The target is an anti-sigma regulatory factor (Ser/Thr protein kinase) from Georgenia, possibly one domain of it: MRTDQLPERTPPTTDHRPDVRVARPAGRWEFTDADELPALRRAVLEAAARSVELNTDRLSGSTIHHNLALVTTELATNALKYGVEPGVVRLHRLLSGWMVDVADGRADQAPRPQLPKPGRAGGNGLLIVSMLSVRWGWYVDTNSTPRKHVWAELADS

The starting binder is a 76-residue minibinder: DDDDEEDDANGYTRADRKFLRLVSRALFNLLEAKDVDEAGLKKAIEDLEQVVKENEERYPRLMGVVAILSARVILQ

In silico complex, binder last:
């Protein structure tokens, strides 16, 4: 008998915020529709490339670009499907990686990994996010209009 | 073959990490090809199907998720 040997990570508890005081902002983008996702993905990748050049950090190989693109796309897709518009992606450069934070107006629901049903999208992207990221979590920001944030941290290598 | 010497902090072996890199590349190529042309999309689907076929016995749950995510990308 064969089993899936990749460990899965559970979602962190509510109100687990990343420590952004040691992170450098690298970009911010709003989105409201799935048709925007290709341009959003490319903008995030372009911003990541610029940030590495400015900080003299070497952009790690093509894997980090792939993971950054995939994680951004899946978090944004979940915001579109289960959240309240507008969605906002923020990218941060870390010492040796990246943090992607996607916010939406659905402050009353935790993100939920789930297998997609045939012909429908969503939910299962968080499983991929958990496998590609060093860590990930979610929190609600109540400093103004409440917003849910789902975030993921990716290592350069 | 067990040539992995040390798991990372998430419990992934070197083979697991190599596999994740292959999956990431295949899914990324699928995302990019969707907006280009039908031949590029067909190639990206064939490459992803090969990754799934080669790994489904070892990673059946993950390959199920990958197949479903790829179908979602194609249908959008």
């Amino acid at each position: 008998m064969r089993t899936d040997q990749l460990p899965e990570r559970t979602p962190p508890t509510t109100d687990h915020r990343p420590d952004v005081r040691v992170a450098r902002p690298a970009g911010r983008w709003e989105f409201t529709d799935a048709d925007e996702l290709p341009a959003l993905r490319r903008a995030v990748l372009e911003a990541a490339a610029r940030s590495v050049e400015l900080n003299t950090d070497r952009l790690s190989g093509s894997t980090i670009h792939h993971n950054l693109a995939l994680v951004t796309t899946e978090l944004a897709t979940n915001a579109l499907k289960y959240g309240v518009e507008p969605g906002v992606v923020r990218l941060h450069r870390l010492l040796s990686g990246w943090m992607v934070d996607v916010a939406d107006g659905r402050a009353d629901q935790a993100p939920r990994p789930q297998l997609p049903k045939p012909g429908r999208a969503g939910g299962n992207g968080l499983l991929i996010v958990s496998m590609l990221s060093v860590r990930w979590g979610w929190y609600v920001d109540t400093n103004s209009t409440p917003r849910k944030h789902v975030w993921a941290e990716l290592a350069d290598s | 073959d067990d040539d992995d010497e040390e798991d990372d902090a998430n419990g992934y072996t070197r083979a697991d990490r190599k596999f994740l890199r292959l999956v990431s590349r295949a899914l990324f190529n699928l995302l990019e090809a969707k907006d280009v042309d039908e031949a590029g999309l067909k190639k990206a689907i064939e490459d992803l199907e090969q990754v799934v076929k080669e790994n489904e016995e070892r990673y059946p749950r993950l390959m199920g998720v990958v197949a479903i995510l790829s179908a979602r990308v194609i249908l959008q």

The site combines a helical surface of the target, including R41, T63 to E74 and I128, with loop residues such as D4 to P7 and P116. The binder approaches it mainly with its first and third helices. Every structure and outcome here is computed, and none is measured.

## Candidate 1

S24->Y + L27->I + E32->L + L75->A is far less likely to bind than the starting design, by the model. In that parent sequence, binder S24 hydrogen-bonds to target N67, L27 rests on target L70, and E32 forms a salt bridge with target R41, while L75 has no stable partner. The candidate cannot be placed reliably. Crowding by tyrosine and loss of the ion pair are both plausible causes.

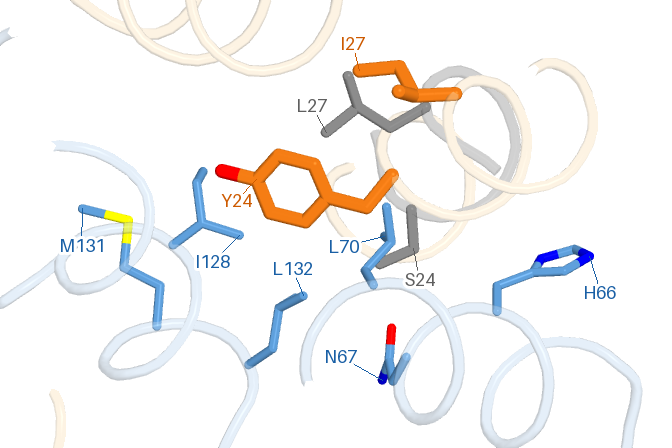
S24->Y and L27->I laid onto the parent's pose near target N67 and L70, with old side chains gray, new ones orange and target residues blue. In every panel, a dashed line is a polar contact in that particular model; some don't hold up in repeat predictions, and the text doesn't count them.

## Candidate 2

G11->Q + F28->Y + E32->K + D35->F is computed to be strongly unfavorable, with no trustworthy placement. Binder G11 and D35 are peripheral in the parent sequence, but F28 lies against target H66 and A69. Tyrosine adds a hydroxyl to that contact, and lysine at 32 would offer a positive charge to target R41. Either could hurt.

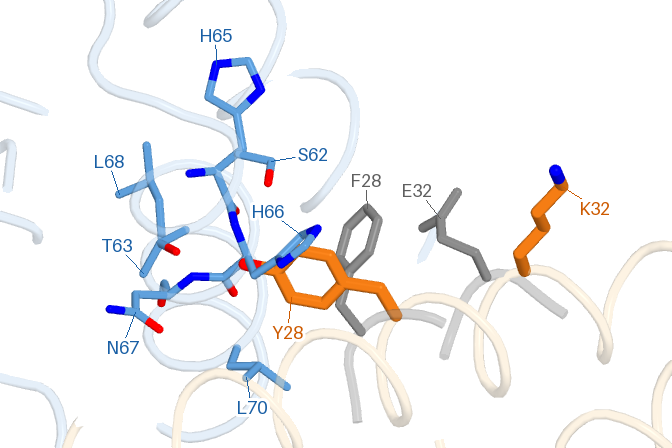
F28->Y and E32->K laid onto the parent's pose near target H65, H66 and L70.

## Candidate 3

With D16->Y alone, the binder is less likely to bind, by the model. The aspartate sits against target L6, whereas the tyrosine meets target M131. The binder moves, and its F19, L20 and Y59 all leave target L6, so the new contact seems not to repay the loss in this setting.

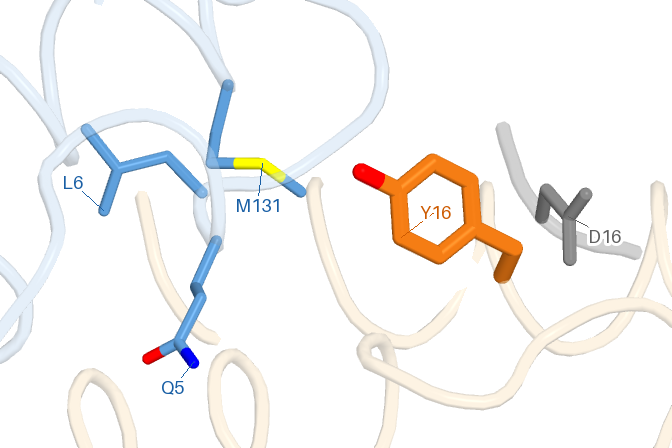
D16->Y with target Q5, L6 and M131.

## Candidate 4

Y12->K + L27->Y + E32->L + Q76->I is computed to be very unfavorable, and its position on the target is uncertain. It removes the binder ring that covers target L6 and P7, enlarges the side chain facing target L70, and gives up the charge paired with target R41. Binder Q76 has no lasting contact to lose. No single change can be blamed.

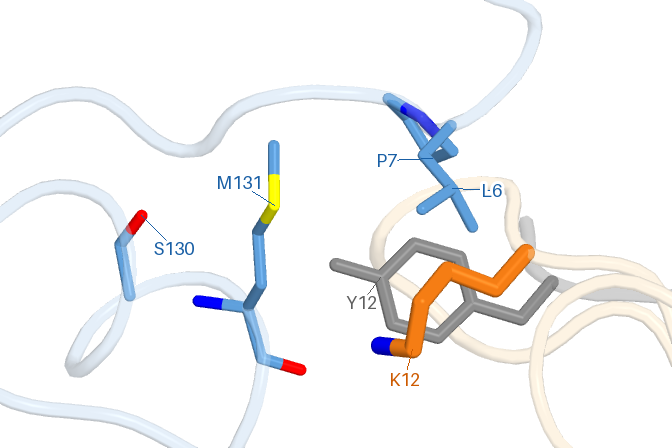
Y12->K laid onto the parent's pose near target L6, P7 and M131.

## Candidate 5

The model finds F19->Y + E32->M + R58->Y + R72->Y less likely to bind. Binder position 19 leaves target L6, and position 58 remains marginal. Neither methionine nor tyrosine can maintain a salt bridge, so those from binder 32 and 72 to target R41 and E74 disappear. In the altered pose, binder N10 and R17 hydrogen-bond to the backbone of target S133 and M131, apparently too little compensation.

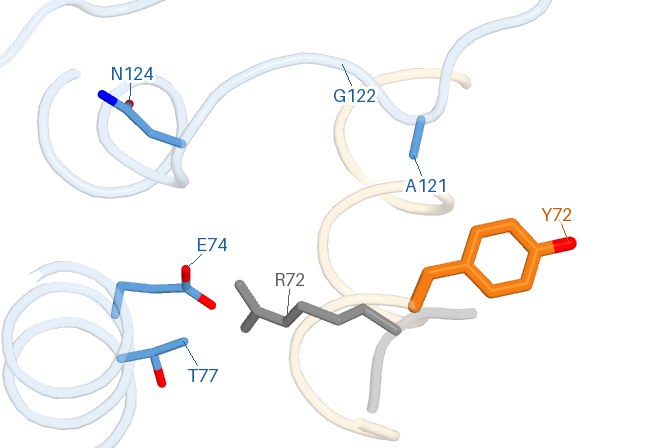
R72->Y with target E74, T77 and N124.

## Candidate 6

For L20->M + P60->R + R61->N + V65->Y, the computed effect is strongly unfavorable, and no dependable complex emerges. In the parent sequence, binder L20 touches target L6, P60 touches target D4, and R61 pairs with that aspartate's charge. Binder V65 only grazes target L127. Disturbing the contacts with the target's N-terminal segment may be responsible, as may the bulk of tyrosine at 65.

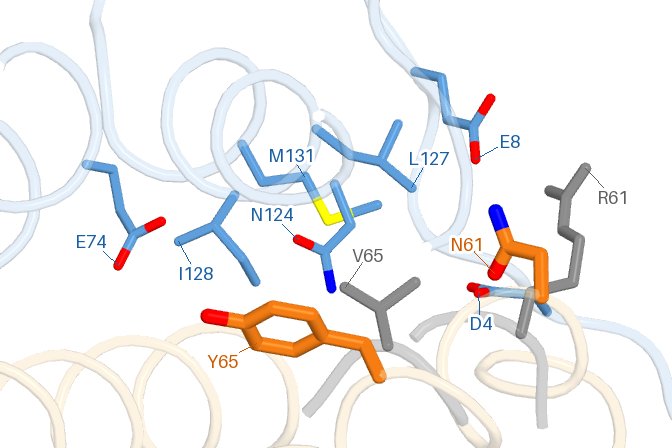
R61->N and V65->Y laid onto the parent's pose near target D4, L127 and I128.

## Candidate 7

L69->V is computed to be unfavorable. The shorter side chain still reaches target I128, but the binder resettles. Its R72 gains target T77, while its D16 and F19 lose target L6 and its L31 loses target T73. The cost here seems to lie away from the changed residue.

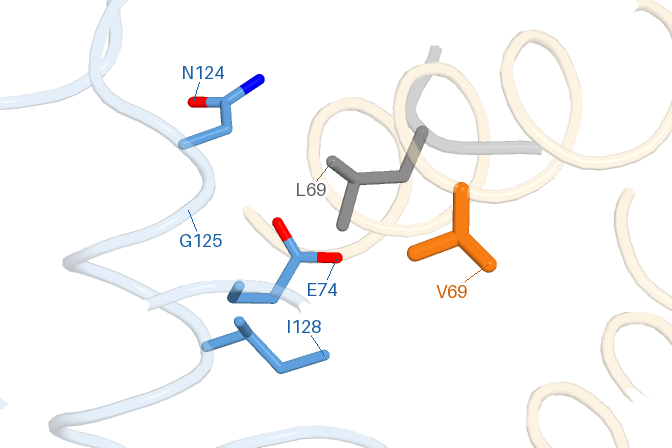
L69->V with target E74, N124 and I128.

## Candidate 8

Y12->E + E56->P + E57->D + R72->D leaves the binder less likely to bind, by the model. Binder position 12 lets go of target L6 and P7, and position 72 trades its salt bridge to target E74 for a glancing touch on target A121. As the binder moves, its F19 and L62 also lose target L6. Positions 56 and 57 stay off the interface, though proline could disturb the binder's second helix.

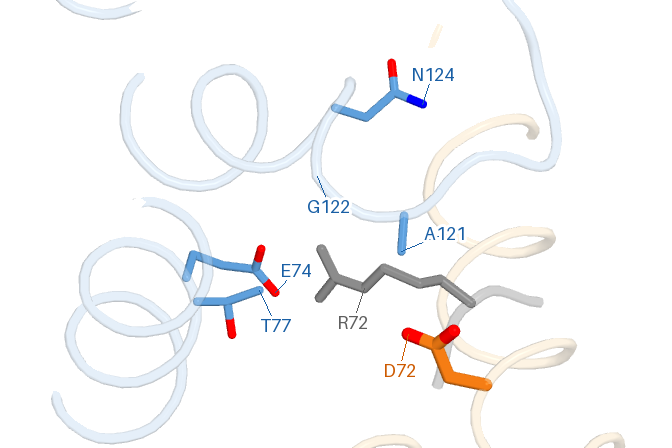
R72->D with target E74, T77 and A121.

## Candidate 9

L62->Q is computed to be favorable, and it becomes the parent sequence. The leucine touches target L6; the glutamine keeps that contact and adds target M131. Binder V65 also gains target M131 and N10 gains target V134, although F19 loses target L6. Glutamine offers a flexible aliphatic stem with a polar tip, which may suit a spot where hydrophobic side chains lie beside exposed loop backbone.

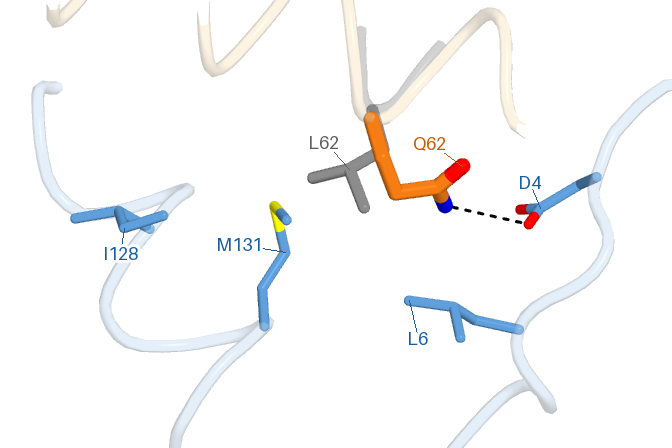
L62->Q with target D4, L6 and M131.

## Candidate 10

Against the new parent sequence, Y12->F + D16->K + R21->K + R72->G is less likely to bind, by the model. Binder Y12 now lies along target L6, P7 and R9, hydrogen-bonding to R9 and to the backbone of target M131. Phenylalanine lacks the hydroxyl and holds none of these contacts. Binder K16 leaves target L6, K21 keeps target T63, and G72 cannot pair with target E74. The binder is displaced, and its L31 loses a backbone hydrogen bond to target R41.

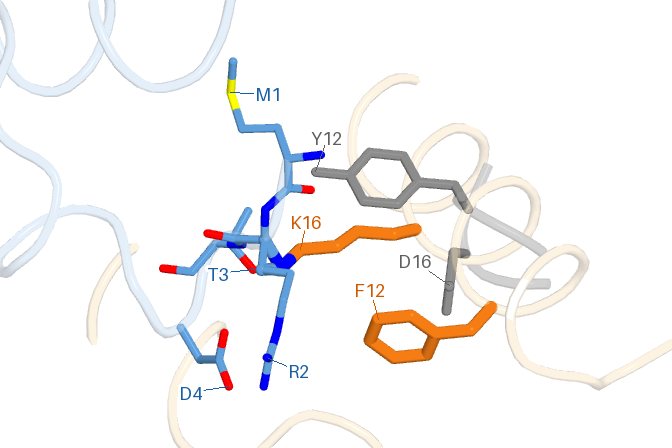
Y12->F and D16->K near target M1 to D4, with the old binder laid onto the new pose.

## Candidate 11

The single change R21->W is computed to be unfavorable. Tryptophan keeps the contact with target T63 and even adds a hydrogen bond to it. Elsewhere, binder N10 loses target V134, L27 loses target I128, and Y12 loses its bond to the backbone of target M131. Accommodating the rigid ring may cost more than the local gain is worth.

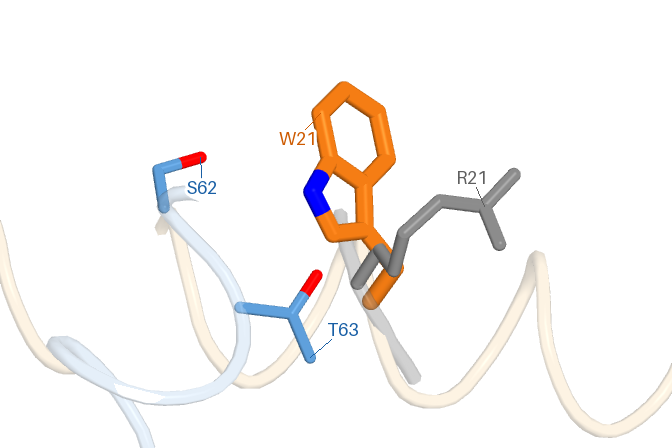
R21->W with target S62 and T63.

## Candidate 12

By the model, Y12->E makes the design less likely to bind. Of the tyrosine's partners, only target P7 remains, and the hydrogen bonds are gone. The binder reorients, gaining contacts from its V65 and L69 but losing others from N10, D16 and L27. Unlike tyrosine, a glutamate side chain cannot donate a hydrogen bond to a backbone carbonyl, which may explain the release of target M131.

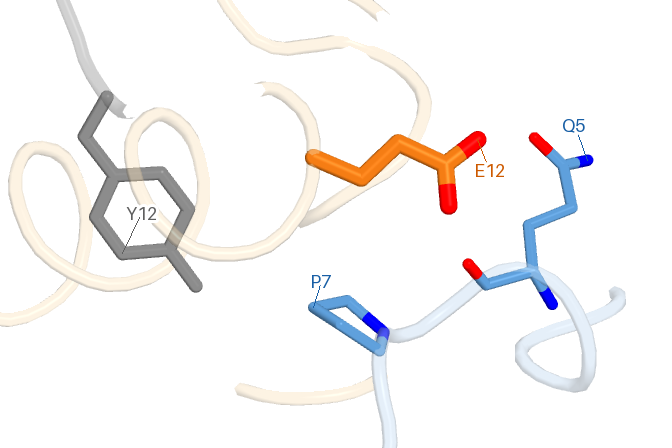
Y12->E near target Q5 and P7, with the old binder laid onto the new pose.

## Candidate 13

Y12->R + D16->Y + G64->E + L69->V is more likely to bind, by the model, and takes over as the parent sequence with Q62 retained. Binder R12 gives up the tyrosine's contacts with target L6, P7 and R9 and hydrogen-bonds to the backbone of target M131 and S133, a natural role for a guanidinium group. Binder Y16 moves to target D4, E64 brushes target L115, and V69 stays on target I128.

In the adjusted pose, binder N10 bonds to the backbone of target V134, R61 meets target L6 and V65 meets target I128, while Y59 leaves target Q5 and L6. D16->Y and L69->V are each computed to be unfavorable alone in the starting design, so context appears to matter, and the gain belongs to the combination.

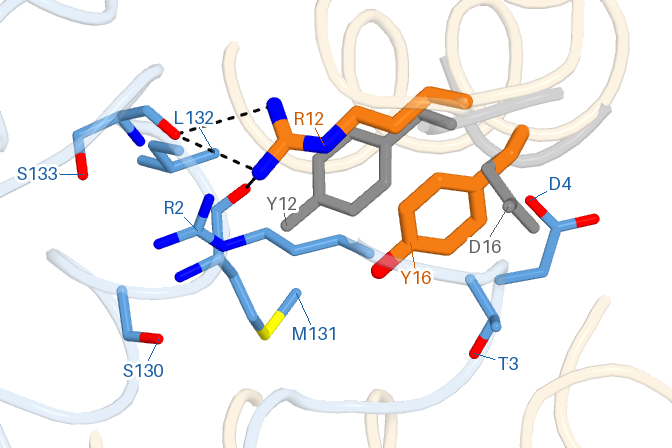
Y12->R and D16->Y with target D4, M131 and S133.

## Candidate 14

N10->G + Y16->E + R61->E + V69->F is computed to be roughly neutral, and the parent sequence stays. The binder shifts, with position 10 losing target V134, 16 losing target D4, and 61 losing target L6. Binder F69, however, spreads across target L70 and E74 as well as I128. The larger ring may offset those losses, but it is not tested alone.

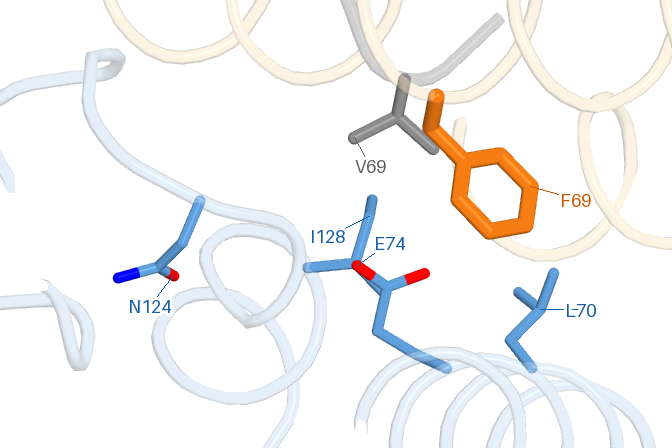
V69->F with target L70, E74 and I128.

## Candidate 15

Y16->W + L27->I + L31->I + E32->D is much less likely to bind, by the model, despite its conservative look. Binder I27 keeps target L70 and I128, but W16 leaves target D4. Binder I31 loses the leucine's hold on target R41 and T73, including the backbone hydrogen bond, and D32 makes no salt bridge to target R41. Branching at 31 and shorter reach at 32 may loosen this end of the helix. The binder also moves, breaking the bonds from its N10 and R12 to the backbone of target V134 and M131.

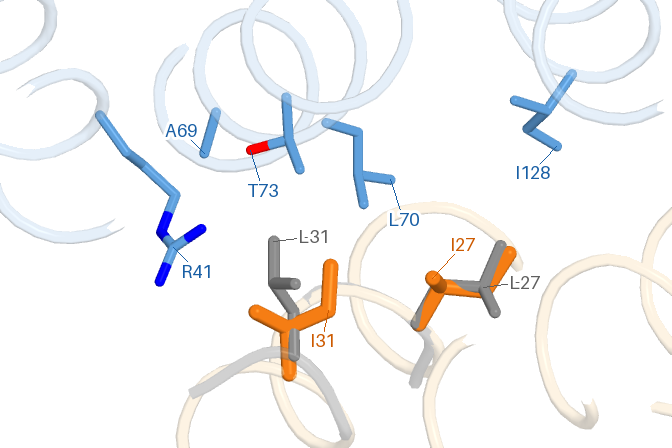
L31->I and L27->I with target R41, L70, T73 and I128.

## Candidate 16

R21->A makes little computed difference and is not carried forward. Alanine touches target T63 just as arginine does, suggesting that this contact needs neither the charge nor the long side chain.

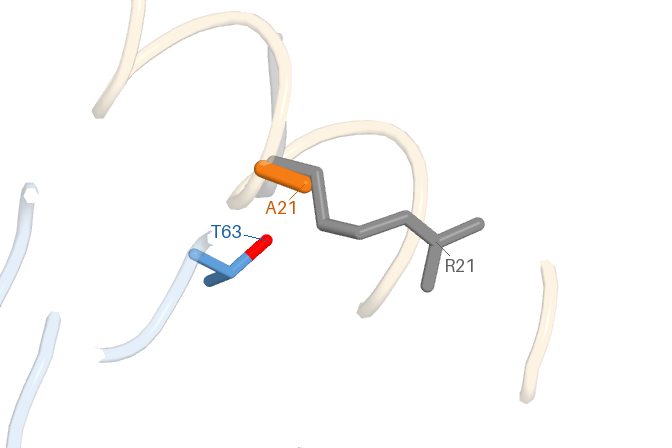
R21->A with target T63.

## Candidate 17

With R72->E, the design is about as likely to bind as before, by the model, so R72 stays. The glutamate sits near the like charge of target E74, formerly the arginine's partner, but forms a salt bridge with target K81. With both charges on offer, one pairing seems to substitute for the other.

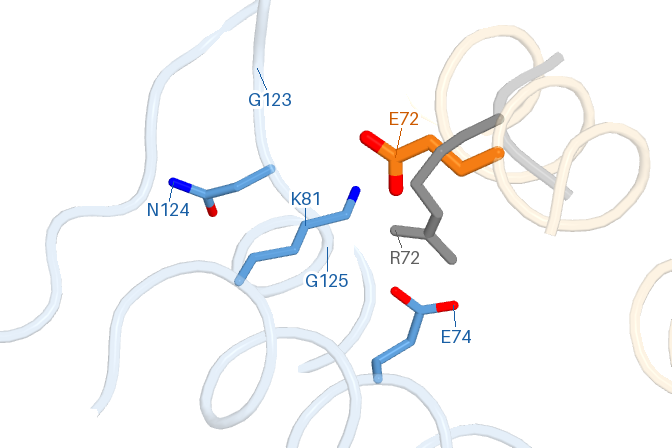
R72->E with target E74 and K81.

## The resulting design

The best design is candidate 13, carrying Y12->R + D16->Y + L62->Q + G64->E + L69->V. By the model, it is far more likely to bind than the starting design, and its interface is predicted with confidence.

Its sequence is: DDDDEEDDANGRTRAYRKFLRLVSRALFNLLEAKDVDEAGLKKAIEDLEQVVKENEERYPRQMEVVAIVSARVILQ

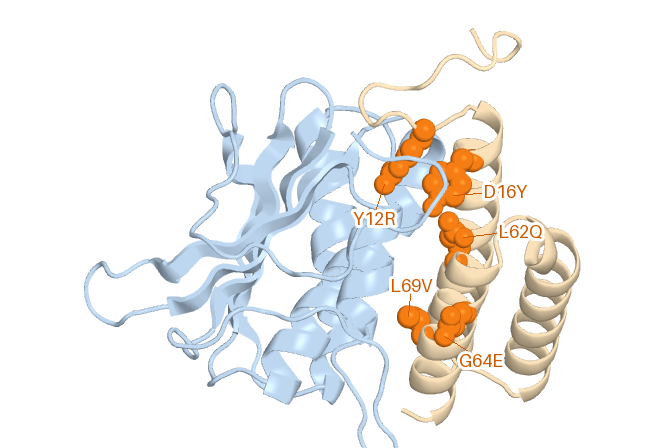
The whole final complex, with the target pale blue, the binder pale orange and side chains that differ from the start as orange spheres.

## What this target wants

The predictions favor a largely hydrophobic center: binder L27, F28 and L31 against target H66, A69, L70 and T73, and binder V65, I68 and V69 against target P116, L127, I128 and M131. Position 69 can also hold an aromatic ring in a suitable combination. Alongside these, binder S24 supplies a small hydrogen-bonding partner for target N67, and E32 an acid long enough to reach target R41. Every candidate that changes E32 is computed to be unfavorable, though none changes it alone.

At the target's loops, the predictions favor polar groups that engage backbone. Binder Q62, the only change computed to be favorable by itself, ends up bonded to the backbone of target D4 while touching target L6 and M131. Binder R12 and N10 address the backbone of target M131, S133 and V134, with Y16 and R61 resting on target D4 and L6.

Binder position 21 tolerates alanine, and 72 accepts arginine or glutamate. The predictions argue against glutamate at 12 and tryptophan at 21, and less conclusively against reshaping 31 and 32 together or any local gain that pulls the binder off its other contacts.